The target is a bacterial DUF192 domain-containing protein.

Target sequence: MNKKKVVKIINATNGHFLAKIAVYADSFFSRLVGLLGKKSLEEGEGLVLKPCNMVHTIGMRFDIDVLFLSEANEILYIINEMKPQKISPLIKKSVLVVELPAGTIQKTNTQIGDEIELLVENKPA

Starting binder: MSLKERLVRGLKEKIRDNLSDVLARLPPDDREVLEEIIPLMIKILEENPTEEVFERMKEFVDYLVETFEEEVAKQ

Structure prediction before any mutation:
């Protein structure tokens, strides 16, 4: 049984929480799988893909918000309400992607250039 | 042959030529996921048969190969 790594995600520029429980996808296939098979992503949930500079929504059944981050956790690129059955552009300098419930970016006034903070929480065994 | 038919054939050839080795080298559970995604890629192009969608799909195939090889190289 794999121990899941979870983090809180905060827009450090404006103080808004983006996710209270985000799960890491850090293998080739966990990144490929992403949110495949889920019916929704609830408020406060999220997915971190690392390393990552291109994402897809192939086979998904709901919209998501997407943030592409630099090595310094600065937002390089944003996709608001990414529809299912799409493939993102390749964002060359991105090393980490955050996937969030659709509408989160707008609700939190999150913008390109904002700094993101990831707070790791060890999940008890 | 229509534009749609040419683009779909081209994508199928791209997938066969580049992802067959990936599929053969994957553990069974991981292979199953990729095998589920591949027909969906084809369906997306069939439903929107434009050069733009075709080029994005080819870029995604290249990304999958590159990402897989990088993962293997770390082992």
């Amino acid at each position: 049984m794999n121990k899941k790594k979870v983090v809180k995600i905060i827009n450090a520029t404006n103080g808004h929480f983006l996710a209270k429980i985000a799960v890491y996808a850090d293998s080739f296939f966990s990144r490929l799988v992403g949110l495949l098979g889920k019916k929704s992503l609830e408020e406060g949930e999220g997915l971190v893909l690392k390393p990552c500079n291109m994402v897809h929504t192939i086979g998904m059944r709901f919209d998501i918000d997407v943030l592409f981050l630099s090595e310094a956790n600065e937002i390089l690129y944003i996709i608001n309400e990414m529809k299912p059955q799409k493939i993102s552009p390749l964002i060359k300098k991105s090393v980490l992607v955050v996937e969030l419930p659709a509408g989160t970016i707008q609700k939190t006034n999150t913008q390109i250039g904002d700094e993101i903070e990831l707070l790791v929480e060890n999940k008890p065994a | 042959m229509s534009l749609k038919e040419r683009l779909v054939r081209g994508l199928k050839e791209k997938i066969r030529d580049n992802l067959s080795d990936v599929l053969a080298r994957l553990p069974p559970d991981d292979r199953e996921v990729l095998e589920e995604i591949i027909p969906l890629m084809i369906k997306i192009l069939e439903e929107n048969p434009t050069e733009e969608v075709f080029e994005r799909m080819k870029e995604f195939v290249d990304y999958l190969v590159e990402t897989f090889e990088e993962e293997v190289a770390k082992q």

All structures here are predicted, and every verdict on binding comes from scoring their interfaces, not from measurement.

## Mutant 1

Problem: The binder's Tyr63, in helix 3, rests against the target's Met54. What happens with methionine in place of Tyr63?

Solution: The mutant is expected to be a weaker binder, so the starting sequence remains the working design. No reliable pose emerges, though a flexible chain plausibly covers Met54 less well than a ring.

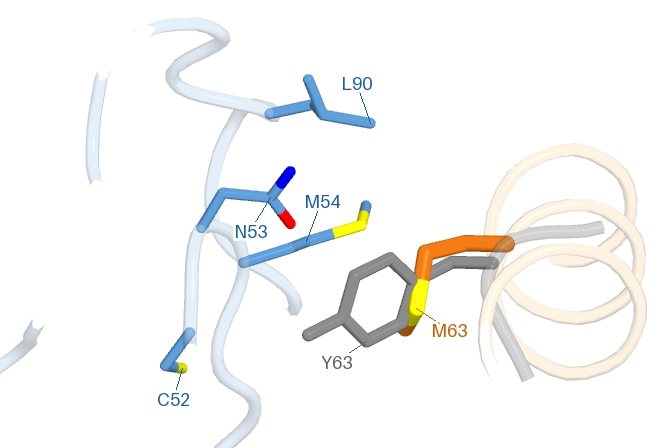
Methionine (orange) in place of Tyr63 (gray), with target residues Cys52, Asn53, Met54 and Leu90 (blue). Here and below, any dashes link polar atoms that lie close in one sampled model; the text counts only contacts that most of the models share.

## Mutant 2

Problem: Can valine in place of Tyr63 serve against the target's Met54?

Solution: Weaker binding is predicted, and tyrosine stays. Valine still meets Met54, and the binder's Arg56 gains target contacts, but its Leu34 loses the target's Leu32. The broad ring may seat the binder better.

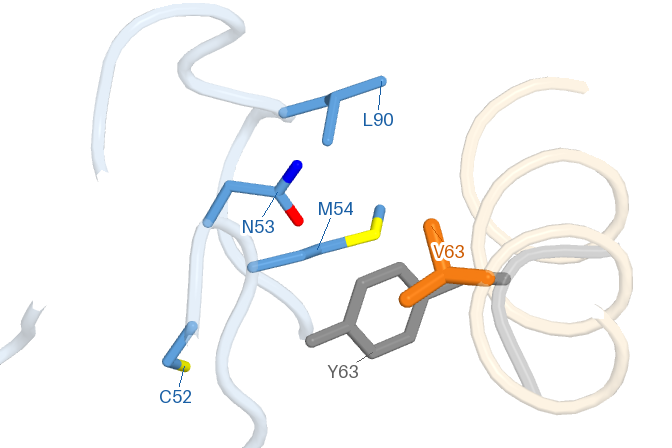
Valine in place of Tyr63, with the target's Cys52, Asn53, Met54 and Leu90.

## Mutant 3

Problem: In binder helix 2, Val33 touches the target's Leu32 and Val33. How does glutamate in place of Val33 fare?

Solution: This is expected to be a weaker binder and is set aside. Glutamate keeps the target's Val33 but loses Leu32, and its charge probably suits this nonpolar patch poorly.

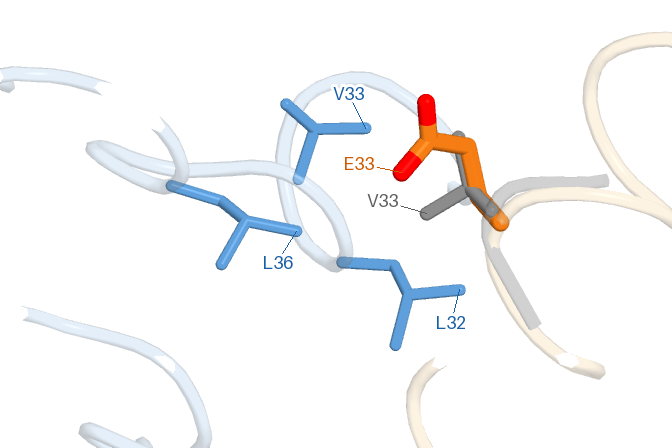
Glutamate in place of Val33, with the target's Leu32, Val33 and Leu36.

## Mutant 4

Problem: Ile44 of binder helix 2 lies against the target's Ile58 and Gln85. What follows from histidine in place of Ile44?

Solution: A much weaker binder is expected, so isoleucine stays. The complex cannot be modelled with confidence; a polar ring may be a poor partner for Ile58.

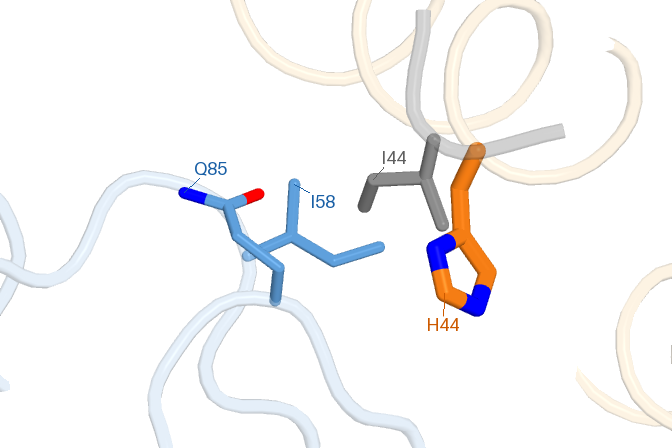
Histidine in place of Ile44, with the target's Ile58 and Gln85.

## Mutant 5

Problem: What does tryptophan in place of Val33 do where the binder meets the target's Leu32 and Val33?

Solution: Predicted binding weakens, and valine is retained. Tryptophan touches the target's Val33 and Leu36, but both it and the binder's Ile37 lose Leu32. Since glutamate also loses Leu32, a compact nonpolar side chain seems to fit best.

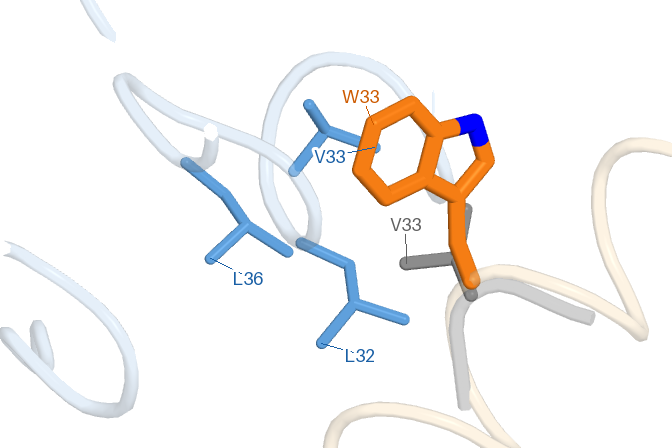
Tryptophan in place of Val33, with the target's Leu32, Val33 and Leu36.

## Mutant 6

Problem: The binder's Leu34, in helix 2, also contacts the target's Leu32. What is the effect of tyrosine in place of Leu34?

Solution: The mutant is expected to bind more weakly and is dropped. Without a dependable pose, crowding by the larger ring is only a guess.

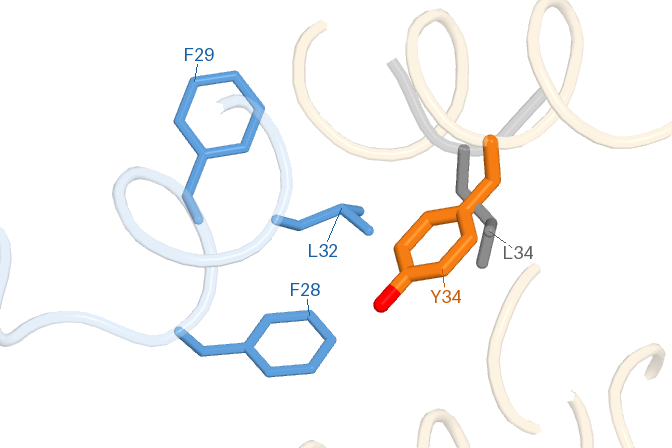
Tyrosine in place of Leu34, with the target's Phe28, Phe29 and Leu32.

## Mutant 7

Problem: How does aspartate in place of Tyr63 fare beside the target's Met54?

Solution: Expect a much weaker binder; the working design stands. The pose is uncertain, but aspartate removes the ring, as methionine and valine do, and probably adds the cost of a charge near nonpolar Met54.

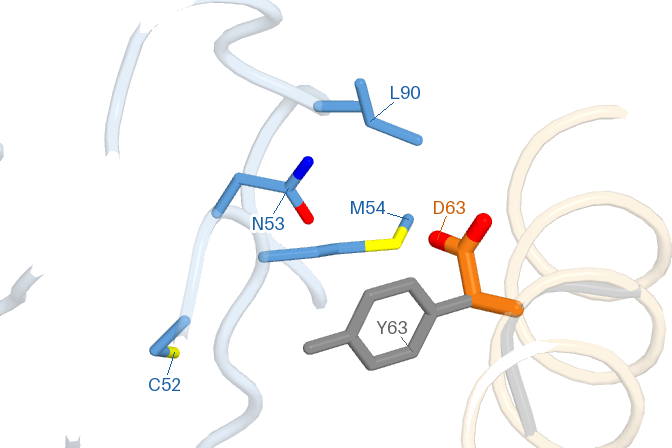
Aspartate in place of Tyr63, overlaid on the earlier design's pose, with the target's Cys52, Asn53, Met54 and Leu90.

## Mutant 8

Problem: What comes of asparagine in place of Ile44, the binder residue against the target's Ile58 and Gln85?

Solution: It is expected to be a weaker binder and is not kept. Asparagine hydrogen-bonds to the backbone of Gln85, but it and the binder's Phe60 both lose Ile58. Taken with histidine, this suggests that nonpolar contact is worth more here than a hydrogen bond.

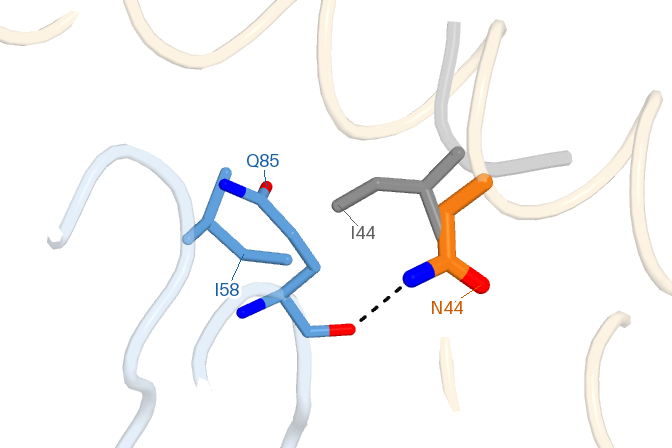
Asparagine in place of Ile44, with the target's Ile58 and Gln85.

## Mutant 9

Problem: Ile37, in binder helix 2, spans the target's Leu32 and Ile58. What changes with valine in place of Ile37?

Solution: The prediction is a weaker binder, so isoleucine remains. One carbon shorter, valine keeps Ile58 but misses Leu32, which likely outweighs a new contact between the binder's Arg56 and the target's Ser88.

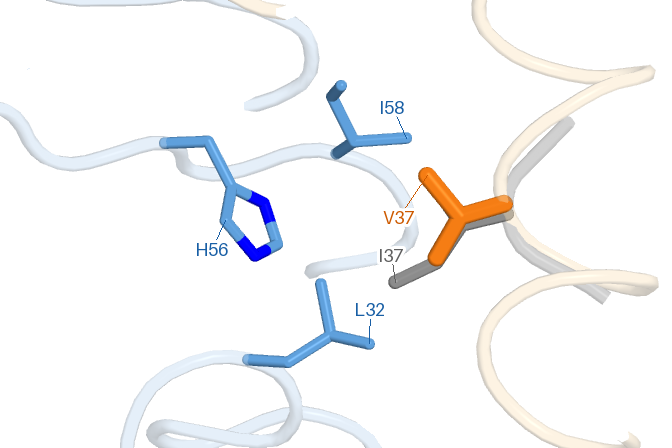
Valine in place of Ile37, with the target's Leu32, His56 and Ile58.

## Mutant 10

Problem: Thr67, in binder helix 3, touches the target's Phe28. What results from aspartate in place of Thr67?

Solution: The mutant is expected to be a much stronger binder and becomes the working design. Aspartate keeps Phe28 and forms a salt bridge with the target's Arg31, the likely source of the gain. The binder's Arg56 and Glu71 also reach the target's Ser88 and Ser27, respectively.

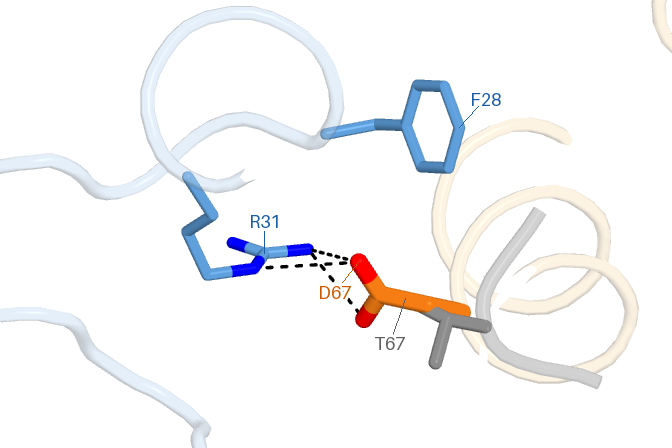
Aspartate in place of Thr67, with the target's Phe28 and Arg31.

## Mutant 11

Problem: The binder's Asp67 now engages the target's Phe28 and Arg31. What happens with glycine in place of Asp67?

Solution: Predicted binding falls sharply, so aspartate stays. Glycine hardly reaches either residue, and a salt bridge from the binder's Glu71 to Arg31 also disappears. New hydrogen bonds from the binder's Tyr63 and Lys74 to the target backbone apparently cannot replace the charge pairing. Glycine may also loosen the helix.

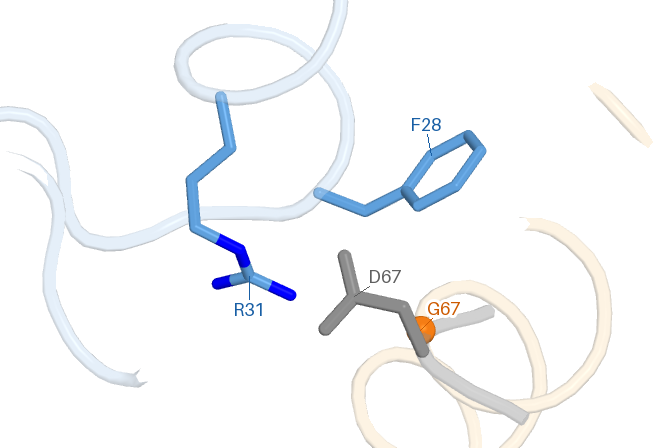
Glycine in place of Asp67, with the target's Phe28 and Arg31.

## Mutant 12

Problem: Phe68, in binder helix 3, sits against the target's Phe28. How does isoleucine in place of Phe68 perform?

Solution: A far weaker binder is expected, and the mutation is discarded. Isoleucine still touches Phe28, as the binder's Asp30 and Leu34 now do, but its Glu71 loses the target's Ser27 and the salt bridge to Arg31. The aromatic pairing may hold this region in register.

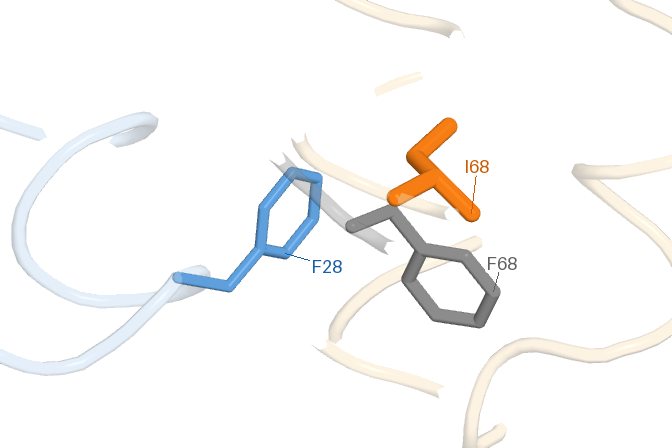
Isoleucine in place of Phe68, with the target's Phe28.

## Mutant 13

Problem: Asp29, in binder helix 2, only grazes the target's Phe29. What does glutamate in place of Asp29 do?

Solution: Binding is expected to be about the same, and the working design keeps aspartate. Glutamate is just as marginal against Phe29, so its extra length seems to add nothing.

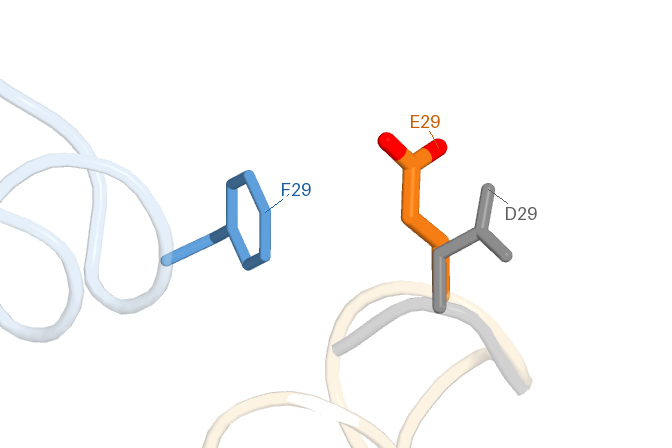
Glutamate in place of Asp29, with the target's Phe29.

## Mutant 14

Problem: What is the effect of serine in place of Phe68, the binder's ring against the target's Phe28?

Solution: This mutant is expected to be a much weaker binder, so phenylalanine stays. Serine maintains contact with Phe28, yet the binder's Glu71 again loses its salt bridge to the target's Arg31. As with isoleucine, touching Phe28 seems insufficient without the ring.

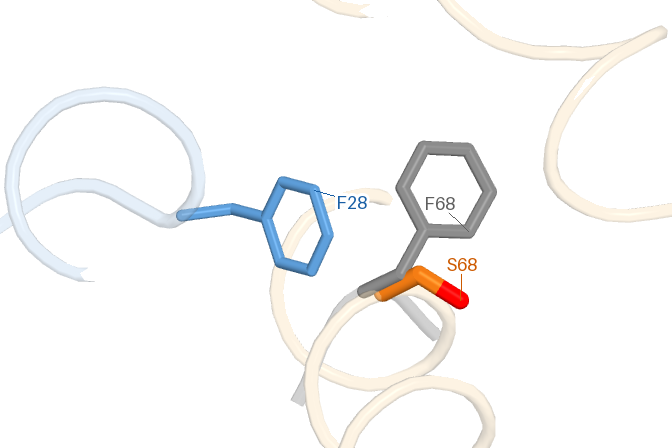
Serine in place of Phe68, with the target's Phe28.

## Mutant 15

Problem: The binder's Asp30, in helix 2, lies against the target's Phe29. What follows from alanine in place of Asp30?

Solution: A stronger binder is expected, and alanine joins Asp67 in the working design. It keeps the Phe29 contact, and the binder's Asp29 now settles against that ring too. A small, uncharged, helix-favoring residue probably suits the aromatic surface better than a carboxylate.

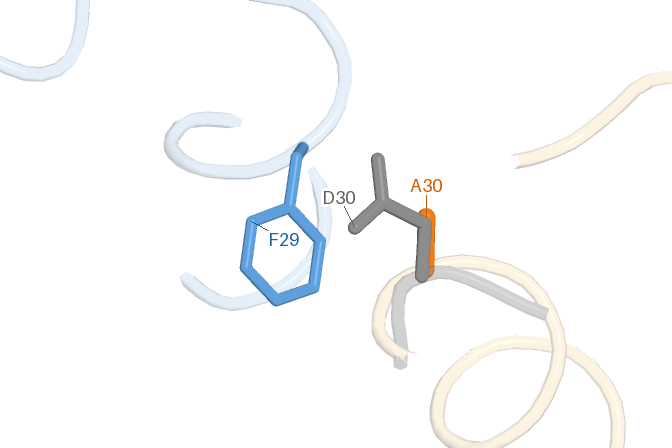
Alanine in place of Asp30, with the target's Phe29.

## Mutant 16

Problem: Leu26, in a binder loop, contacts the target's Phe28. How does methionine in place of Leu26 compare?

Solution: Expected binding is essentially unchanged, and leucine is kept. Methionine also meets Phe28, although the binder's Val33 loses the target's Phe29. Either nonpolar chain appears adequate.

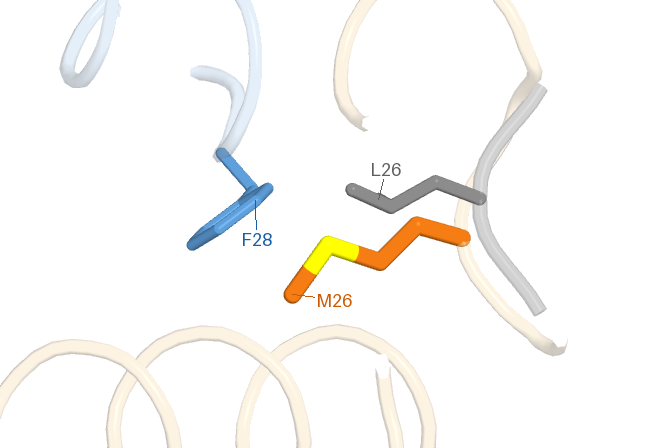
Methionine in place of Leu26, with the target's Phe28.

## Mutant 17

Problem: Glu71, in binder helix 3, touches the target's Ser27 and Phe28, hydrogen-bonds to the Phe28 backbone and forms a salt bridge with Arg31. What happens with aspartate in place of Glu71?

Solution: The mutant is expected to be a comparable binder, and glutamate stays. Aspartate preserves all these interactions, suggesting that the carboxylate matters more than chain length.

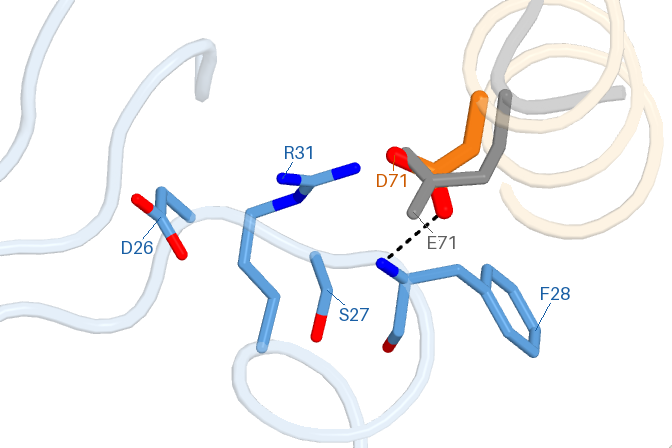
Aspartate in place of Glu71, with the target's Asp26, Ser27, Phe28 and Arg31.

## What the predictions favor

The best design carries aspartate in place of Thr67 and alanine in place of Asp30. Its interface is confidently modelled, and it is expected to be a much stronger binder than the start.

Final binder: MSLKERLVRGLKEKIRDNLSDVLARLPPDAREVLEEIIPLMIKILEENPTEEVFERMKEFVDYLVEDFEEEVAKQ

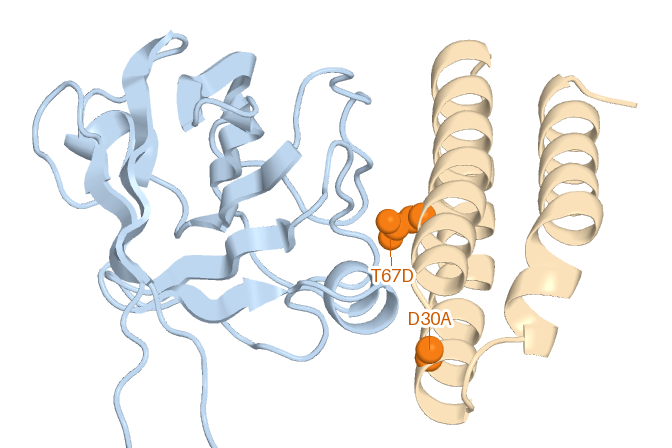
The final complex, with the target pale blue, the binder pale orange and side chains that differ from the start as orange spheres.

The predictions favor a largely nonpolar interface with acidic partners for the target's Arg31: aspartate at binder position 67 and either acid at 71. The target's Phe28 is best met by phenylalanine at binder position 68, with leucine or methionine at 26. Against the target's Phe29, alanine is preferred to aspartate at binder position 30, while 29 accepts either acid.

Along helix 2, the binder's Val33, Leu34, Ile37 and Ile44 supply closely fitted aliphatic chains for the target's Leu32, Val33 and Ile58. In helix 3, the binder's Tyr63 covers the target's Met54 better than any replacement tried. The binder's Leu40, Arg56, Met57, Glu59 and Phe60 also contact the target's loops, but their preferences are untested.

In the binder, the predictions argue against losing the rings at 63 and 68, removing the acid at 67, placing polar groups at 33 or 44, adding bulky rings at 33 or 34, and shortening 37.